# A nanobody against a Fusarium Ig-like domain-containing protein

The target, a Fusarium Ig-like domain-containing protein or one domain of it: MSSLPKHFIIVVNGQHVTKPENDRDEIRPAQVGEKPATFELNENRLISGDWAMGCSKLEGQVPGTRTPSLAVFWFRRGQAEELYPVYLKEGDNGPQLRFACNPVDEEGRPLAVLNKQLLCYTSDNSEPGATVEIVPSED

The starting nanobody, numbered sequentially along its chain: EVQLVESGGGLVQPGRSLTLSCAASGFISSIFFVGWYRQAPGKQRELVAAIIDEWDTYADSVKGRFTISRDNAKNSIYLQMNSLRPEDTALYYCAALGAGHPAFYWGQGTQVTVSS

Modelled complex:
């Protein structure tokens, strides 16, 4: 039974995932901030308006099931094919979004945050596990 | 379009230092991601260090030994490598990703060999 809302916001360690507001850019790093982005998950693509969010296949020549892609990016929706899939996994505490980071990664990684930058998987063991919350966006 | 050319590689003894340079040509002021990757023989390319917008990150194997930096006035990206180990032997690549162009730019690489 999926518990993922059709439209939702993502909160990481109490901060909203926000999307770019610049209309000239094609690619931006994903970050947390004050204004929440509203998401939907369609066919393993995490979409917010004209943007898709995920780990970049442009770094796909550096695969690693345990070596992180390190950054999560926004690509324009028309370039979403350049991002790895985002999977829905049902966990003990509700739905989880899992970010694939290489071509063989069928499990994906949870989001983390370091200094406002969203990461697909971090090698820094000093960072506590990120708390990722999925909140329905109708409120 | 951005073009990247690495330099500064060479043969060094363990424990010594090297500085790699990456000269960028083209419009680099919109670049938000710059990184150094390496590929040892028979292994996959791996991220060594990157600057993403406002912060930097490092592979665990190089933390405390390597420092990435960027000088926009000189259109250059650097990797300072201290306390080199034989395991650091690899072809080192500079990489960049810009906000206005949907392509990851790669250099051709510079060889670092750490050996007695």

The site combines strands and loops. The binder's CDR1 and CDR3 gather around target I27 and F73, while CDR2 reaches from target R28 and P29 to L114 and Q117. The framework meets target E59, V62 and L70. All structures and binding effects here are computed estimates, untested by experiment.

## The CDR2 and CDR3 contacts

The first variant changes W to Y at position 55 in CDR2 and L to K at position 97 in CDR3, and is computed to be strongly unfavorable. Originally, W55 covers target L114, Q117 and L119, and L97 meets target I27 and F73. A charge may suit that nonpolar pair poorly, but no reliable pose emerges to show it. The starting design remains the current lead.

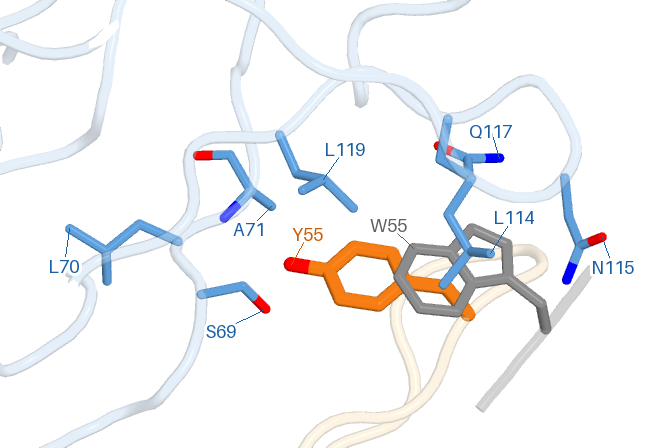
W to Y at position 55 near target L114, Q117 and L119, with the old side chain gray, the new one orange and target residues blue. Dashes in these pictures mark polar contacts in a single prediction; a bond that most other predictions lack is treated as absent in the text.

Changing D to F at position 53 and W to S at position 55 is also computed to be very unfavorable. Binder D53 forms a salt bridge with target R28, which phenylalanine cannot replace, and serine offers far less surface than tryptophan. Either loss could matter, as the variant cannot be placed with confidence.

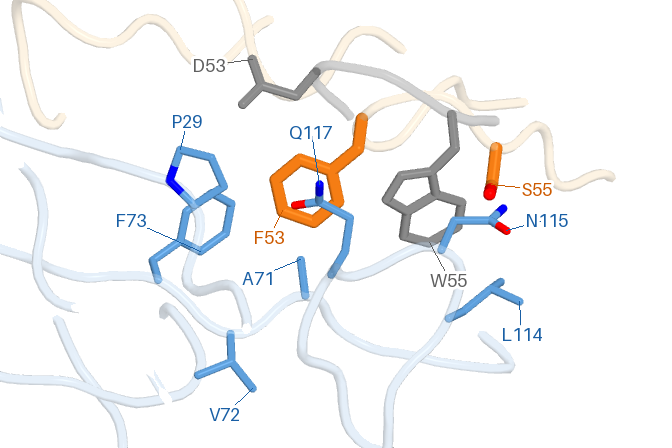
D to F at position 53 and W to S at position 55, near target P29, L114 and Q117.

With D to E at position 53 and G to Y at position 100, the result is computed to be favorable. The longer E53 retains the salt bridge to target R28 and the contact with P29. In CDR3, G100 only grazes target E26, whereas Y100 rests against target D25. Extra reach or added surface may help, and both mutations enter the current lead.

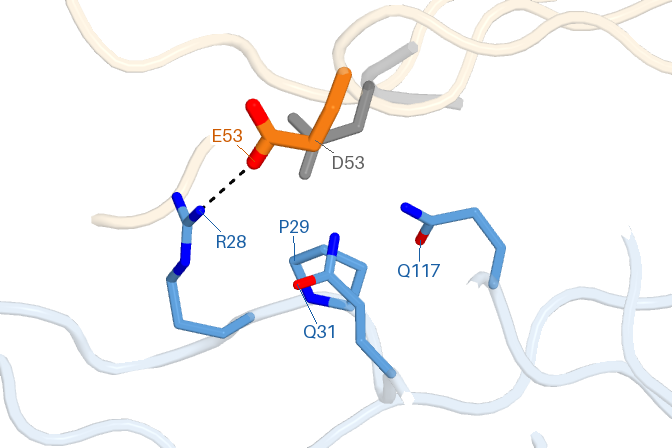
D to E at position 53, beside target R28, P29 and Q31.

A variant combining W to Y at position 55, P to R at position 102 and F to I at position 104 is computed to be highly unfavorable. In the current lead, W55 meets target N115 and Q117, P102 meets target I27 and Q79, and F104 lies against target L58 and E59. Both loops change together, and without a dependable pose the cause stays open.

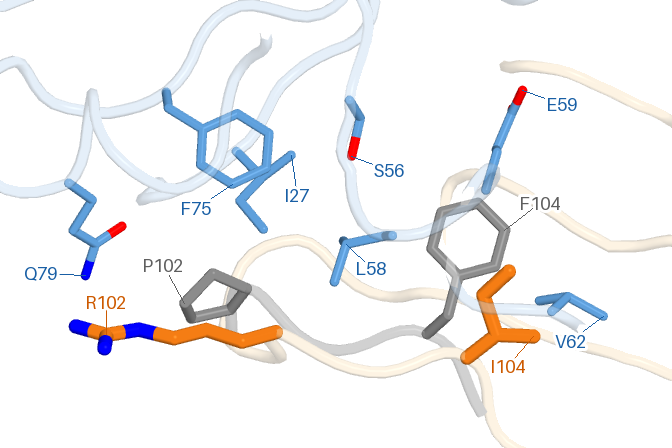
P to R at position 102 and F to I at position 104, near target I27, L58, E59 and Q79.

Mutating W to T at position 55 and L to V at position 97 is computed to be strongly favorable. T55 keeps tryptophan's contacts with target N115 and Q117 and adds L114, while V97 gives up target F73 and only brushes I27. Compact, branched side chains may let the loops settle better, although neither mutation is tested alone. This variant becomes the current lead.

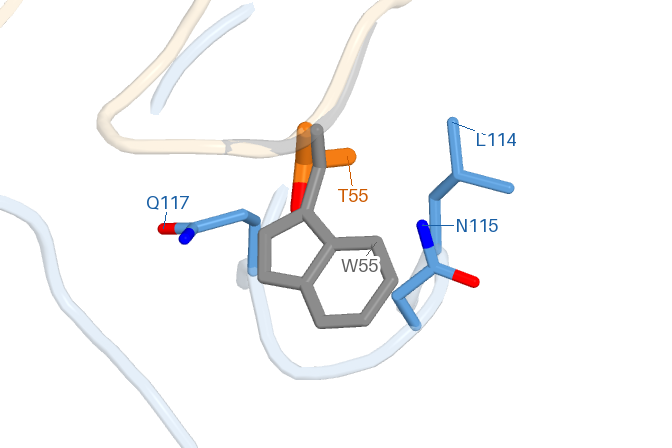
W to T at position 55, against target L114, N115 and Q117.

## Around target P29 and L70

The pairing of I to T at position 52 with F to L at position 104 is computed to be very unfavorable. The nanobody adopts a different pose. I52 in the current lead touches target P29 and Q117, but T52 meets target K116. F104 lies against target L58, E59 and F73, but L104 merely skims target S69 and L114. One or both original side chains probably help orient the binder.

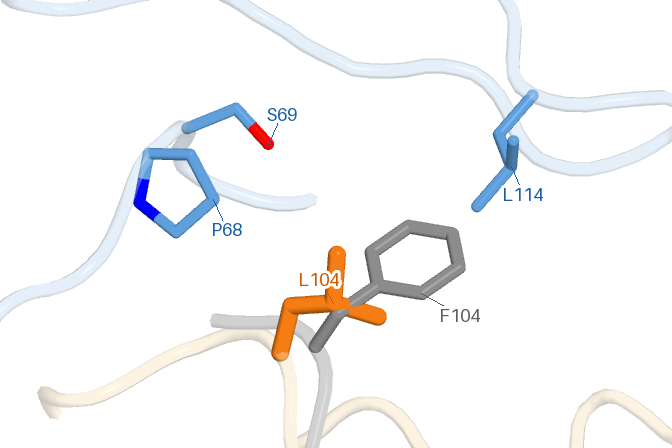
F to L at position 104 near target P68, S69 and L114, with the old binder laid onto the new pose.

Next come F to V at position 32, T to Y at position 57 and Y to E at position 100, a combination computed to be favorable. In CDR1, F32 spans target I27, R28, P29 and F73, of which V32 keeps only P29. Y57 lies against target L70 and L114, which threonine scarcely reaches. E100 makes a salt bridge with target R24, replacing tyrosine's hydrogen bond to R24 and contact with D25. Elsewhere, binder E53 gains target Q31 and binder A99 loses target D25. Better nonpolar coverage and charge pairing are plausible contributors, and all three mutations pass into the current lead.

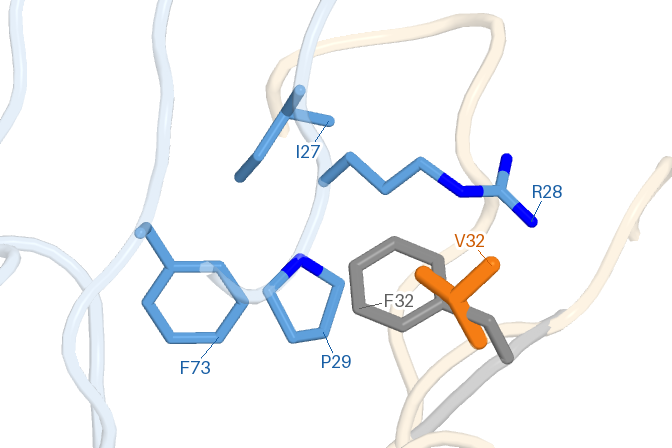
F to V at position 32, near target I27, R28, P29 and F73.

Together, I to T at position 52, Y to M at position 57 and E to S at position 100 are computed to be strongly unfavorable. The pose shifts. T52 keeps target P29 but trades A71 and Q117 for a hydrogen bond to Q31. M57 moves from target L70 and L114 to N115 and Q117, and S100 loses the bridge to target R24. New hydrogen bonds from binder T55 and D56 to target N115 apparently do not compensate.

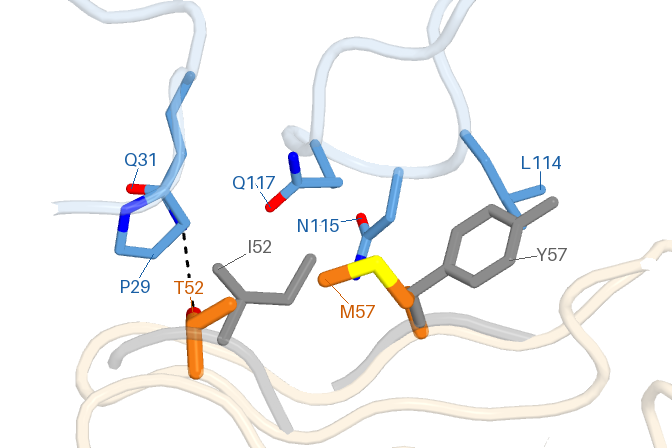
I to T at position 52 and Y to M at position 57 near target P29, Q31 and N115, with the old binder laid onto the new pose.

## The target loops at D25 and N115

The effect of A to S at position 99 with H to D at position 101 is computed to be roughly neutral. Binder residue 99 keeps its backbone hydrogen bonds to target E26 and I27, and serine adds a hydrogen bond to target D25, perhaps merely replacing one with water. Binder residue 101 stays marginal to the interface. Neither mutation is retained.

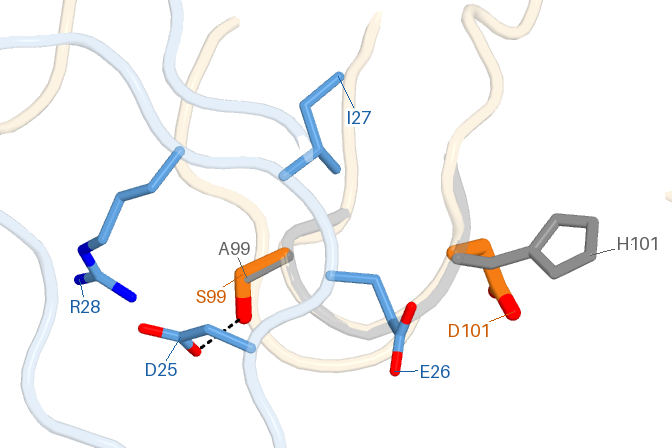
A to S at position 99 and H to D at position 101, beside target D25, E26 and I27.

Changing T to Y at position 55 and V to L at position 97 is computed to be unfavorable. Y55 keeps target N115 but exchanges L114 and Q117 for K116. L97 reaches target F73 again, yet the hydrogen bond from framework Y37 to target E59 disappears. The added bulk may disturb the fit elsewhere.

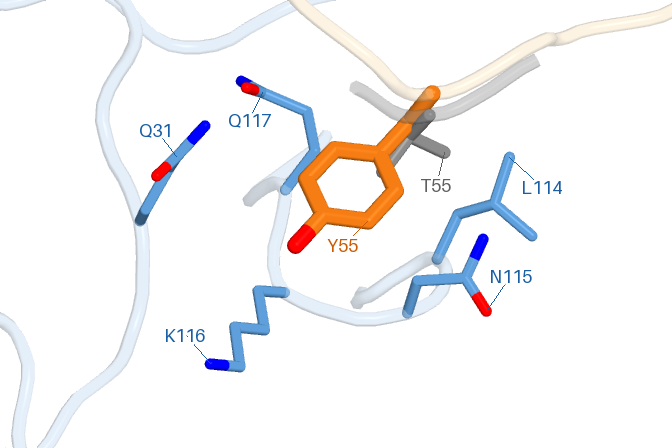
T to Y at position 55, near target L114, N115, K116 and Q117.

A variant with E to G at position 53, Y to L at position 57 and F to L at position 104 is likewise computed to be unfavorable. L57 preserves the contacts with target L70 and L114. However, G53 forfeits the salt bridge to target R28, and L104 holds target L58 without E59 or F73. These losses seem the likelier causes.

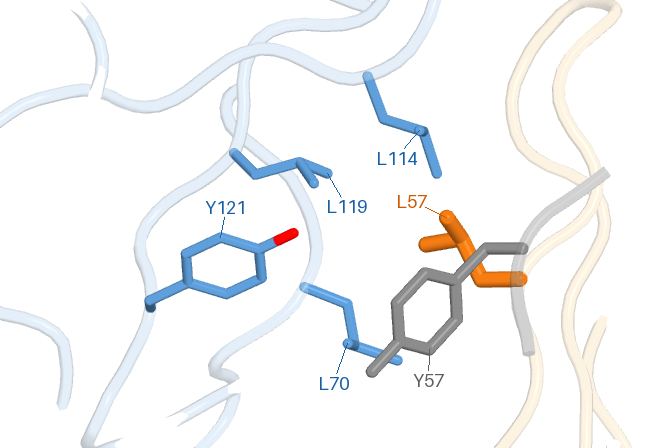
Y to L at position 57, beside target L70 and L114.

For D to W at position 56 and E to R at position 100, the outcome is computed to be essentially unchanged. Binder residue 56 hardly reaches target L114 in either form. R100 brings a like charge close to target R24 but forms a salt bridge with target D25, suggesting that this loop can accommodate either charge. The current lead stands.

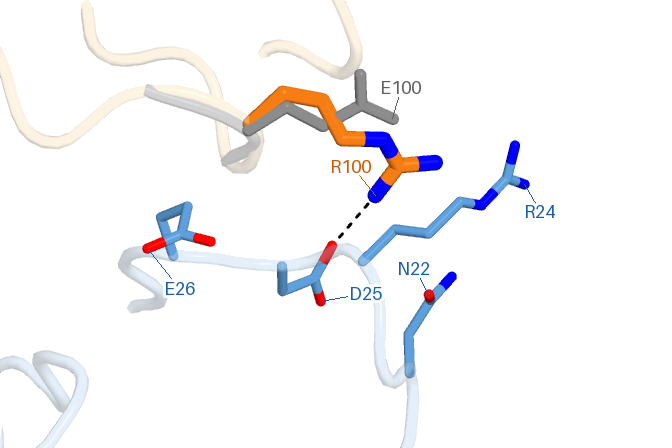
E to R at position 100, near target R24 and D25.

## CDR2 and the neighboring framework

Replacing Y with N at position 57 and F with L at position 104 is computed to be highly unfavorable. N57 leaves target L70 and L114 to hydrogen-bond with N115, and L104 again retains only target L58. As the pose shifts, framework Y37 loses its hydrogen bond to target E59, and framework L47 parts from target L70. The aromatic rings may help hold this face in place.

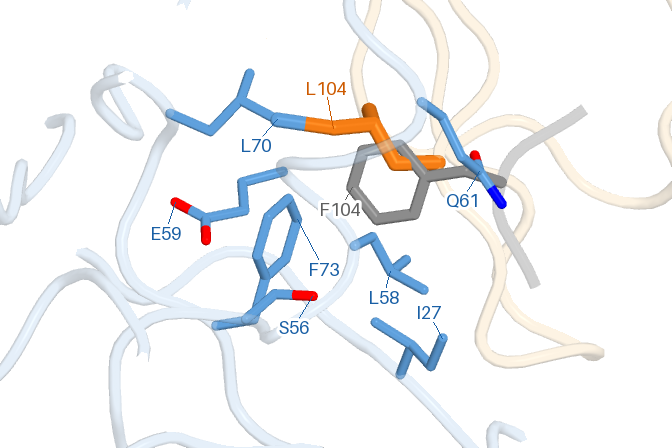
F to L at position 104, near target L58, E59 and F73.

The set of E to R at position 53, T to V at position 55 and E to D at position 100 is computed to be strongly unfavorable. No trustworthy pose results. Arginine would replace the acidic partner of target R28 with a like charge, a plausible penalty. Valine also removes a hydroxyl near target N115 and Q117, and aspartate shortens the reach toward target R24.

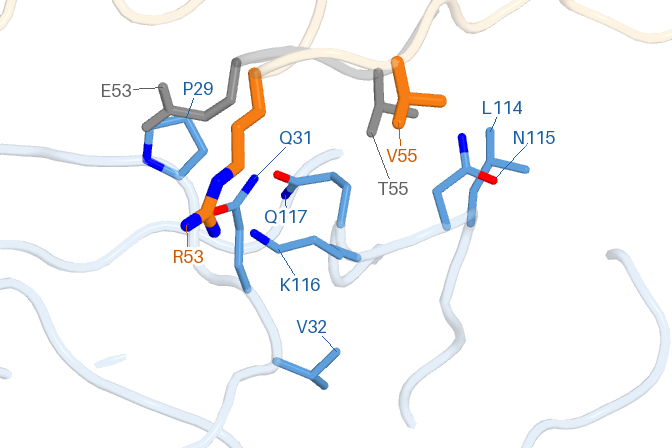
E to R at position 53 and T to V at position 55 near target P29, Q31 and N115, with the variant laid onto the earlier pose.

When T to Y at position 55 accompanies Y to K at position 57, the result is computed to be very unfavorable. Y55 only grazes target L114 and Q117, where threonine sits closely, and K57 abandons target L70 and L114 for a hydrogen bond to the backbone of S69. In the shifted pose, binder E46 gains a salt bridge with target R66, but binder Y37 loses its hydrogen bond and binder L47 leaves target L70.

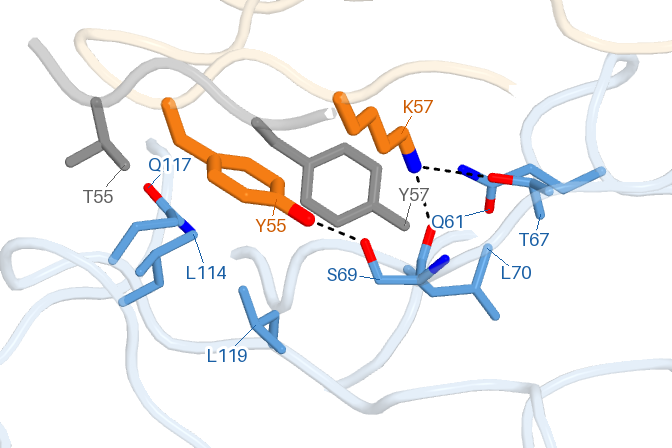
T to Y at position 55 and Y to K at position 57, near target S69, L70, L114 and Q117.

A variant carrying I to N at position 52, E to Q at position 53 and G to N at position 98 is computed to be strongly unfavorable. Its placement is uncertain, so any explanation is tentative. N52 puts a polar group where isoleucine meets target P29 and A71, Q53 lacks the charge that pairs with target R28, and N98 adds bulk near target I27.

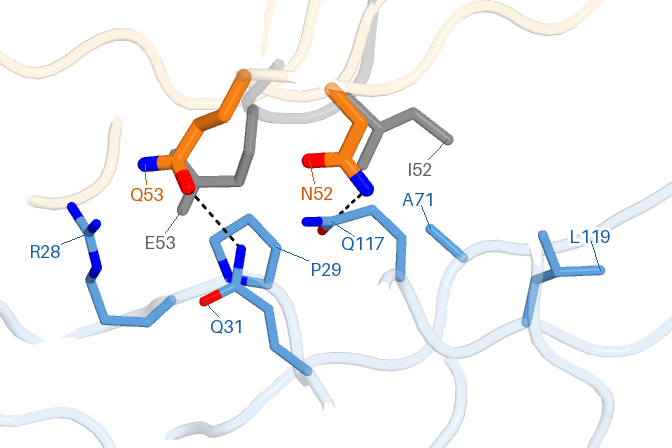
I to N at position 52 and E to Q at position 53, near target R28, P29 and A71.

## The assembled interface

The best design carries V32, E53, T55, Y57, V97 and E100, and is computed to be far more favorable than the start, with a confidently modeled interface.

Its sequence: EVQLVESGGGLVQPGRSLTLSCAASGFISSIVFVGWYRQAPGKQRELVAAIIEETDYYADSVKGRFTISRDNAKNSIYLQMNSLRPEDTALYYCAAVGAEHPAFYWGQGTQVTVSS

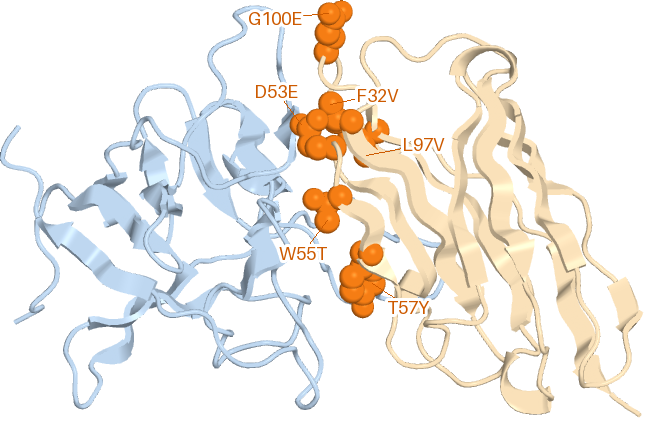
The whole final complex, with the target pale blue, the binder pale orange and side chains that differ from the start as orange spheres.

Because the mutations come in groups, each positional preference is an inference. In the binder's CDR2, the predictions favor nonpolar I52 against target P29 and A71, an acid at 53 facing target R28, compact T55 beside target N115 and Q117, and a large side chain such as Y57 over target L70 and L114.

In CDR3, they favor small, nonpolar V97 at target I27, backbone pairing from residue 99 to target E26 and I27, and aromatic F104 across target L58, E59 and F73. Valine suffices at binder position 32, and framework Y37 and L47 complete the face at target E59 and L70. Binder positions 56 and 101 appear tolerant, and 100 seems to accept glutamate or arginine.

The predictions argue against polar replacements at binder positions 52 and 57, loss of the acid at 53, tyrosine at 55, lysine at 97 and removal of the ring at 104, even when a shifted pose offers new polar contacts in return.